The starting design is an 84-residue minibinder that lays its second and third helices, and the loop between them, against lipopolysaccharide heptosyltransferase II from Pseudomonadota. The structures are computer models, and the effects on binding are predicted from them, not measured.

Target sequence: MKILVVGPSWVGDMVMAQSLFMSIKRQDPDAVIDVLAPNWSRPIIERMPEVNAALALPFDHGELKLKERKAFGLTLKASQYDQSILLPNSLKSALIPYWAGIPKRTGWRGEMRYGLLNDLRPLDKAEYPLMIQRFVALAYPKGRALSKVLPYPRLDISEESRQQALENHKLVVGDERRILALCPGAEFGESKRWPSEKFAKLAGKRIDQGWRVWLFGSANDNAVVSDIVSRLSEGQQAHCSNLAGKTSLAEAVDLLSLADAVISNDSGLMHIAAALNRPMVVPYGSTSPDFTPPLSDKVKVERLGLDCSPCFERECPLKHGDCMKKLRCEQIDTALGALLQEQSQEQSQEQSPEKGKAE

Starting binder: MDEIVRILMAKGGNRKEIIKFRDDFVDIMVDNNRKEGLTDDMVYQQMFILLKLFAKEKKLPVTESEFKEITNLLMKKFKKKKAQ

Predicted complex (target, then binder):
Amino acid sequence: MKILVVGPSWVGDMVMAQSLFMSIKRQDPDAVIDVLAPNWSRPIIERMPEVNAALALPFDHGELKLKERKAFGLTLKASQYDQSILLPNSLKSALIPYWAGIPKRTGWRGEMRYGLLNDLRPLDKAEYPLMIQRFVALAYPKGRALSKVLPYPRLDISEESRQQALENHKLVVGDERRILALCPGAEFGESKRWPSEKFAKLAGKRIDQGWRVWLFGSANDNAVVSDIVSRLSEGQQAHCSNLAGKTSLAEAVDLLSLADAVISNDSGLMHIAAALNRPMVVPYGSTSPDFTPPLSDKVKVERLGLDCSPCFERECPLKHGDCMKKLRCEQIDTALGALLQEQSQEQSQEQSPEKGKAE
Amino acid sequence: MDEIVRILMAKGGNRKEIIKFRDDFVDIMVDNNRKEGLTDDMVYQQMFILLKLFAKEKKLPVTESEFKEITNLLMKKFKKKKAQ
Repeated sequence: MKILVVGPSWVGDMVMAQSLFMSIKRQDPDAVIDVLAPNWSRPIIERMPEVNAALALPFDHGELKLKERKAFGLTLKASQYDQSILLPNSLKSALIPYWAGIPKRTGWRGEMRYGLLNDLRPLDKAEYPLMIQRFVALAYPKGRALSKVLPYPRLDISEESRQQALENHKLVVGDERRILALCPGAEFGESKRWPSEKFAKLAGKRIDQGWRVWLFGSANDNAVVSDIVSRLSEGQQAHCSNLAGKTSLAEAVDLLSLADAVISNDSGLMHIAAALNRPMVVPYGSTSPDFTPPLSDKVKVERLGLDCSPCFERECPLKHGDCMKKLRCEQIDTALGALLQEQSQEQSQEQSPEKGKAE
Repeated sequence: MDEIVRILMAKGGNRKEIIKFRDDFVDIMVDNNRKEGLTDDMVYQQMFILLKLFAKEKKLPVTESEFKEITNLLMKKFKKKKAQ
């Protein structure tokens, strides 16, 4: 069975889409999955062993270009896909598979996609409260009850690619220092950001305890990351690497896979770290993990639980920001310590029972 | 001059781009309806959504009442072409 998946437009959503691919391959190990998505997402897709090919969507966000979409769709007829599964809810996302002549076109109704989808499903948000459930449900017949246990994303890392990323950025690993990754950015708005002074306080404390700190982010995060670094002493800065705006997405994924722990705001990098199975603490304030939680057993969510939280606003409507400003560094560091303790105990148990039976 | 083209040009739209959008859009809806048997309300809603996307892409200041007016005009063209 050959399947074309029309991929989502956001990094976190693309990571979560792997749960659908895993569910498809579980049902049919011989399924061939191609993903049509913006070219920027290729490094994420290429780290998914379930995917045969990443096809570049030749249209930018906000472009309609009906004639050009039709021409592109017609070029896909030769690929003879048996089914398409559409993860975006937009009407325009259904056009290419329709013109590609794909006989089964699966998705939620979304923007009134009648006829463009012929396996069209009305979404009951109460039945599918999580985005991952909405994706995975599309791998099954209409009305089938969804398993309570869904496969979580797990990105594969090439050791060769990771080593190249280390060399490109002159990063040191394999010594006594553990690596703490900080992902202090947020694309939604400032309301999702745990304060830079608290990131800096935590970074400085861990450096003094013998850790190394790597700061991740896009070029848009440069101001926040620079502020964090500027709050560290010169001795602390010697063990801090500012990677914001300096890595490709591929390099950020590969390097993040080396972190012994992560502190991240709710962001695309949070979802990547979860899919790399990294121990992680996520401070929450203005948003909640109810729809798109970090998908891992190694994650602790920390919040104050104020009556005004969550508000889902870009800026605090009450003009205080207390949900993040008053979330203390000590609460995050305590959660991190507990998480690292749990991992140490888990590793000891895994080694002990197996050796007692080996002969 | 076609009324759809006149309205969208008055909003700053390019005549050639509007004509192409109109014709491609009507053709898509006729083809989809022949294959899938959509109700007029379903076709109307799809036309409305695609028209809003076109206006957003071309940064045309189209009002809600104008979107409804243009969609009704698109529906008339759709019904005429479907009958052929």

Along binder helix 2, F25 and I28 rest on target L66, while D31 and N32 hydrogen-bond to target Y98. Binder L38 and M42 flank target Y114. Helix 3 crosses target L91 and M112, with its E57 reaching target E63 and L64. Each candidate is built on the baseline, the best design so far, and compared with it.

The first candidate changes E to A at position 36, in helix 2, and is predicted to bind far more tightly. The glutamate forms a salt bridge with target R105 and leans on G115; alanine gives up the bridge and only grazes the glycine. Lost contacts do not explain the gain, though a large charged group may be costly to hold against this target loop. A36 joins the baseline.

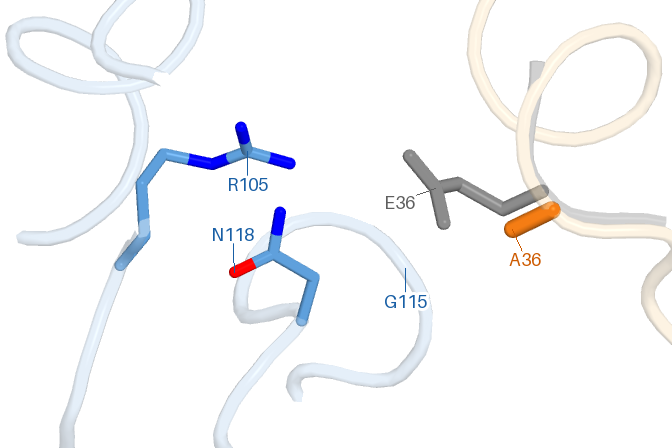
E to A at position 36 near target R105, G115 and N118, with the old side chain gray, the new one orange and target residues blue. Each close-up shows one of several predicted models, with close polar atoms joined by dashes; the text counts only contacts that most of the models share.

Changing L to M at position 38, in the connecting loop, makes predicted binding much weaker. Both side chains lie against target Y114, so the contacts offer no clear reason. The longer, more flexible methionine may fit the space less well. L38 stays.

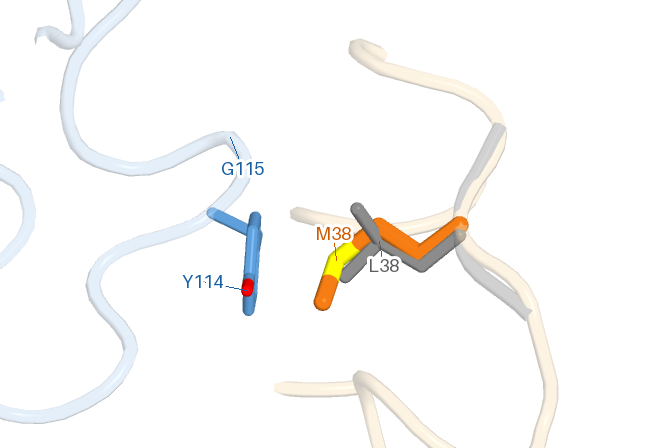
L to M at position 38, beside target Y114 and G115.

The next candidate combines I to F at position 28, N to E at position 32 and Q to I at position 45. It is predicted to bind far more weakly. In the baseline, I28 sits on target L66 and W99, N32 hydrogen-bonds to target Y98 and the Y114 backbone, and Q45 touches target M112. The variant cannot be placed reliably, so although added bulk and charge on helix 2 are plausible problems, no single mutation can be blamed.

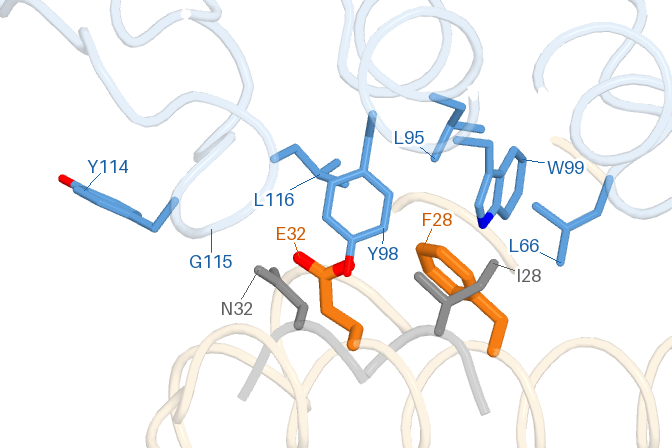
N to E at position 32 and I to F at position 28, among target L66, Y98, W99 and Y114.

With N to R at position 32 alone, the design is expected to bind much more weakly. Arginine lies against target Y98 and L116 but makes none of the asparagine's hydrogen bonds. Binder D31 also loses its bond to target Y98, and binder L38 its contact with Y114, suggesting that the long side chain disturbs its surroundings.

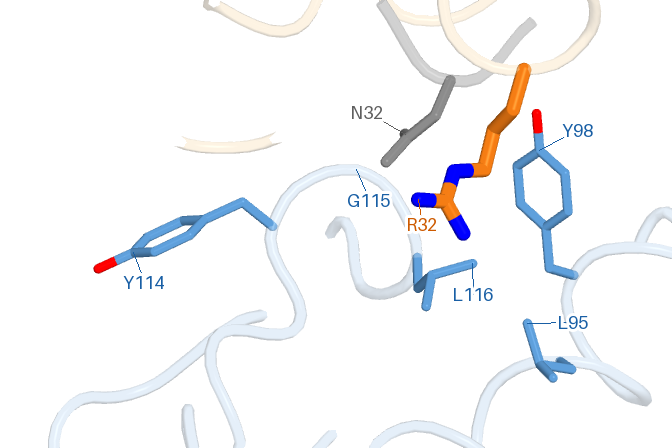
N to R at position 32, with target Y98, Y114, G115 and L116.

Another candidate alters helix 2 with D to Y at position 24, D to Y at position 31 and K to R at position 35. Predicted binding falls sharply. Beforehand, D24 only skims target L66 and K67, D31 hydrogen-bonds to target Y98, and K35 rests against that tyrosine. Larger side chains could crowd Y98, but there is no dependable model of the complex to confirm it.

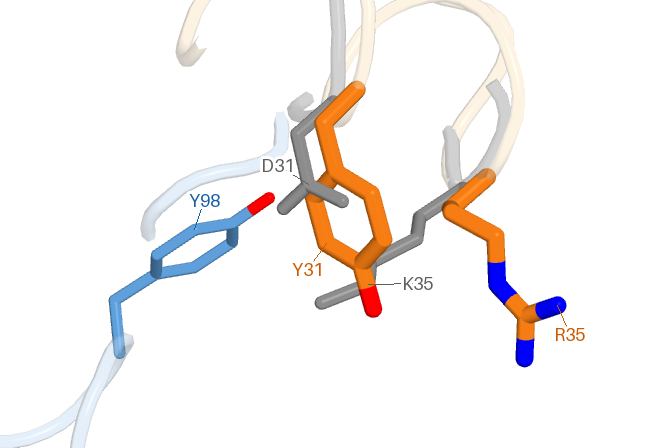
D to Y at position 31 and K to R at position 35 around target Y98, with the variant overlaid on the baseline pose.

Mutating N to F at position 32 gives a design predicted to bind far more weakly. The ring touches target Y98 and L116, but the hydrogen bonds to Y98 and the Y114 backbone disappear. Taken with the arginine result, this suggests that bulk cannot replace a small, well-placed amide here.

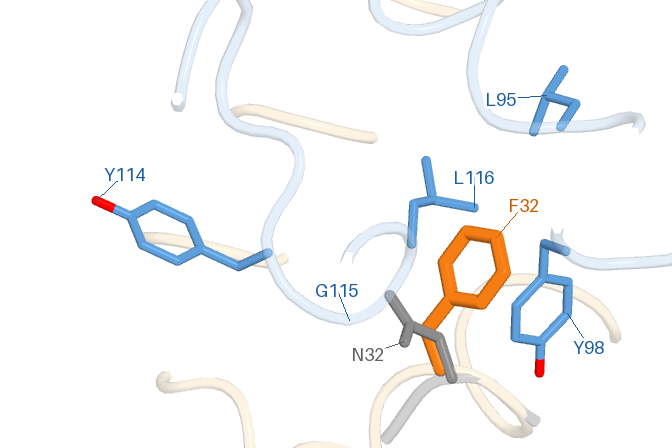
N to F at position 32, shown with target Y98, Y114 and L116.

The candidate with D to I at position 24 is predicted to bind more tightly. Where aspartate hardly reaches the target, isoleucine settles against L66, K67 and W99. Binder I28 also shifts its contact from target L66 to Y98 and L116. This largely nonpolar patch may reward the extra packing, the removal of a carboxylate, or both. I24 is carried forward.

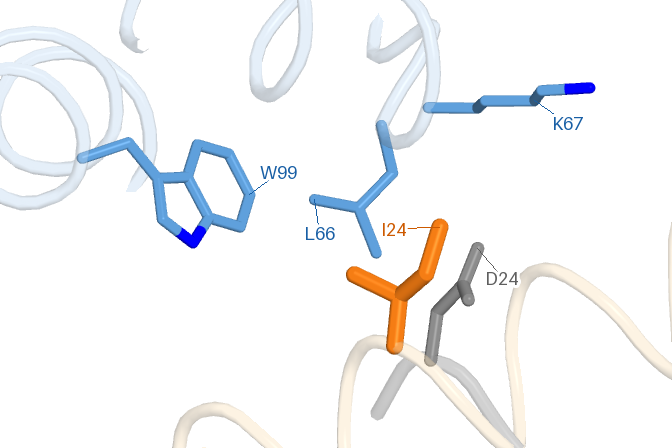
D to I at position 24, facing target L66, K67 and W99.

Together, K to I at position 20, L to E at position 50 and L to K at position 53 weaken predicted binding greatly. I20 removes a positive charge near target K67, and K53 gains a salt bridge to target E111, both reasonable in principle. E50, however, replaces a leucine against target L91 with an acid, close to the similarly charged E111. Binder N32 also loses its backbone hydrogen bond to target Y98. E50 is the natural suspect, though it is not tested alone.

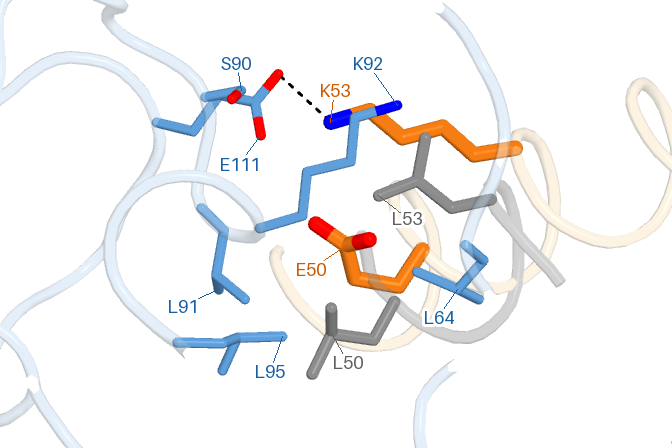
L to E at position 50 and L to K at position 53, near target L91, K92 and E111.

Next come D to M at position 31, Q to Y at position 46 and E to L at position 57, a combination predicted to bind much more weakly. Each replaces a hydrogen-bonding residue: D31 engages target Y98, Q46 the target backbone at M112 and Y114, and E57 the target backbone at L64 and K65. Losing those bonds could matter, but no trustworthy arrangement emerges and the effects cannot be separated.

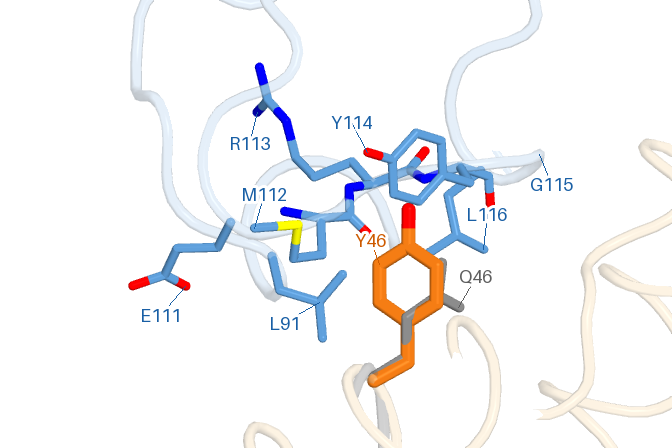
Q to Y at position 46, overlaid on the baseline pose beside target L91, M112 and Y114.

A candidate carrying L to E at position 38, L to K at position 50 and E to F at position 57 is expected to bind far more weakly. Its position on the target is uncertain. Charges replace the leucines that cover target Y114 and L91, which probably suits neither surface, and phenylalanine cannot reproduce the glutamate's bonds to the target backbone.

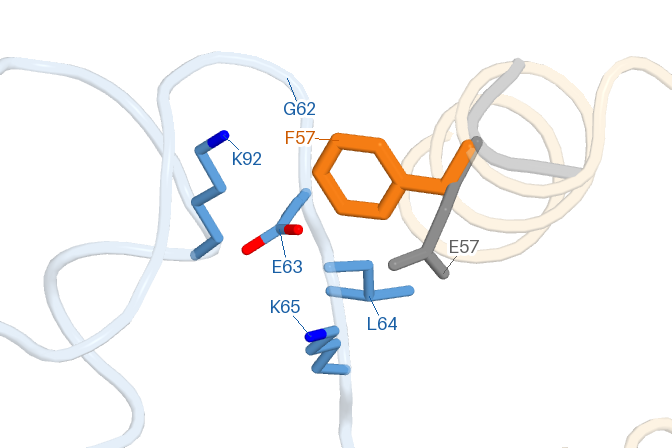
E to F at position 57, superimposed on the baseline pose near target E63, L64 and K65.

With F to L at position 25, I to L at position 28 and D to L at position 41, the binder is predicted to bind more tightly. F25 contacts target L64 and L66, whereas L25 just brushes L66. L28 keeps target Y98 and W99 but lets go of L116, and position 41, in helix 3, has no persistent target contact either way. Elsewhere, binder L53 picks up target L64 and binder I49 loses M112. These contacts do not readily explain the gain, though leucine's preference for helices may contribute. All three mutations enter the baseline.

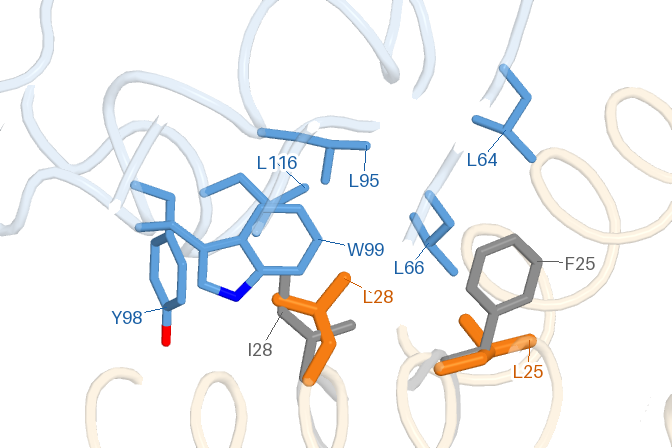
I to L at position 28 and F to L at position 25, with target L64, L66, Y98 and W99.

Changing L to V at position 38 leaves predicted binding about the same. The shorter valine largely withdraws from target Y114, while binder N32 gains a hydrogen bond to the target L116 backbone and binder K35 meets Y98 and G115. These changes may offset one another. The baseline keeps leucine.

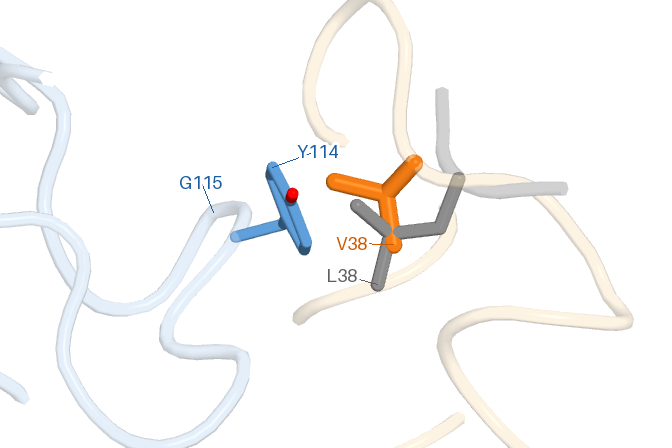
L to V at position 38, next to target Y114 and G115.

The mutation of E to W at position 57 makes little difference to predicted binding. Tryptophan spreads across the target loop from G62 to K65, and that contact may compensate for the glutamate's lost hydrogen bonds to the L64 and K65 backbone. E57 is retained.

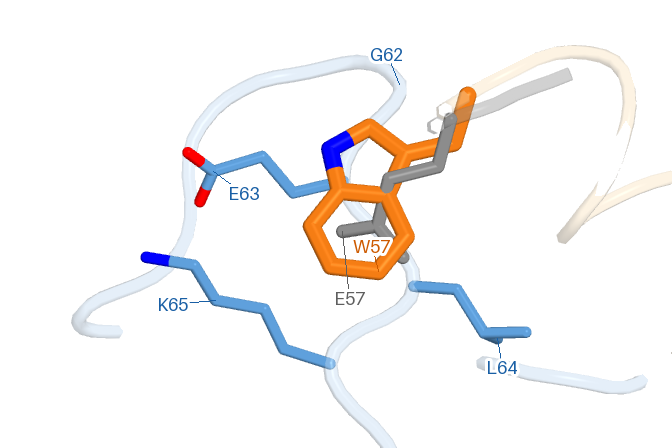
E to W at position 57, along target G62, E63, L64 and K65.

Combining N to D at position 32, I to T at position 49 and L to K at position 53 yields a candidate predicted to bind more weakly. D32 keeps the backbone hydrogen bond to target Y98 but, lacking the amide donor, loses the one to the Y114 backbone. T49 holds target L91 and releases E111, while K53 trades contact with target K92 for a salt bridge to E111. The loss fits the other position 32 results, but all three mutations may contribute.

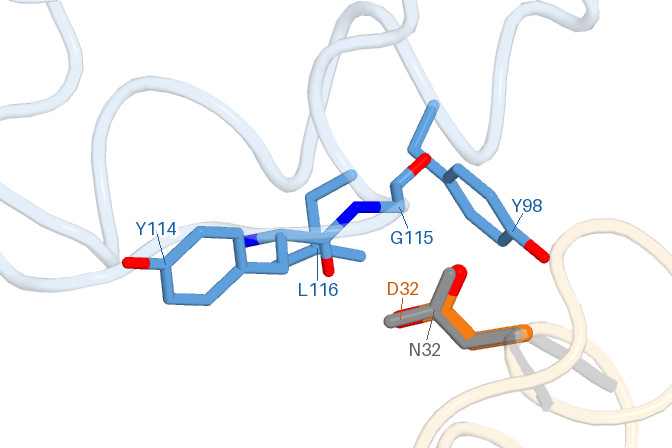
N to D at position 32, among target Y98, Y114, G115 and L116.

With I to S at position 24, the design is predicted to bind about as tightly as the baseline. Serine keeps target L66 but loses K67 and W99, while binder K20 gains a salt bridge to target E68 and binder L28 reaches L95. The earlier gain here may therefore owe more to removing aspartate than to adding hydrophobic bulk. I24 remains.

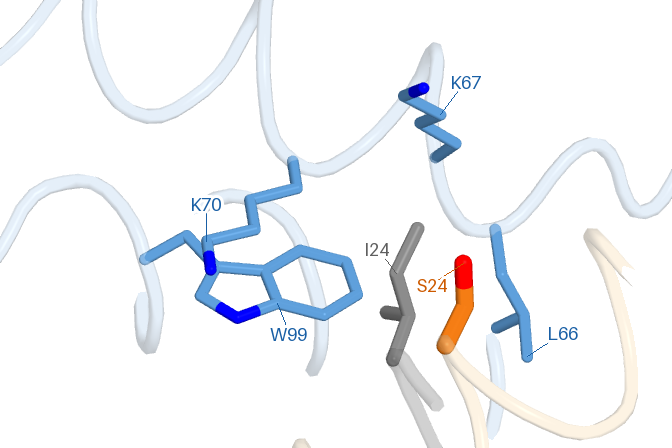
I to S at position 24, near target L66, K67, K70 and W99.

The best design overall carries I24, L25, L28, A36 and L41, and is predicted to bind far more tightly than the start, with a confidently modelled interface.

Final binder: MDEIVRILMAKGGNRKEIIKFRDILVDLMVDNNRKAGLTDLMVYQQMFILLKLFAKEKKLPVTESEFKEITNLLMKKFKKKKAQ

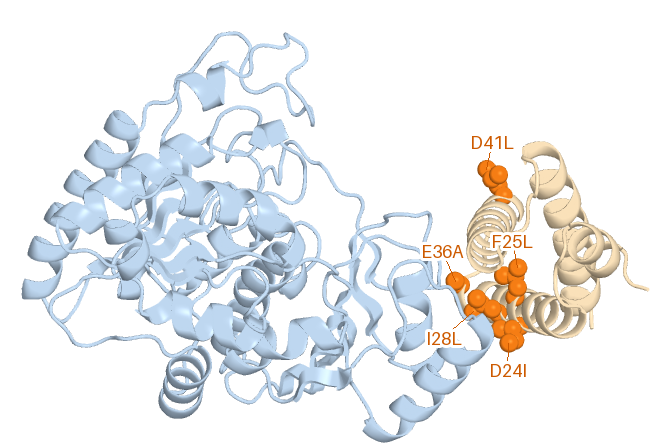
The final complex, with the target pale blue, the binder pale orange and side chains that differ from the start as orange spheres.

For this target, the predictions favor a nonpolar binder face held in register by hydrogen bonds. The clearest preference is asparagine at position 32, between target Y98 and the Y114 backbone; arginine and phenylalanine both fare much worse. Binder D31 and Q46 supply further hydrogen bonds and seem worth keeping, although they are only changed in combination. Binder F21, I24 and L28 cover the patch formed by target L64, L66, Y98 and W99, binder L38 and M42 meet Y114, and binder I49 and L50 meet L91.

The models also prefer alanine to glutamate at position 36, an uncharged residue at 24, and leucine or valine to methionine at 38. Leucines at 25, 28 and 41 are favored as a set, and position 57 accepts glutamate or tryptophan. The combined mutations argue, less directly, against charges at 38 and 50, and a salt bridge by itself is no assurance of tighter predicted binding.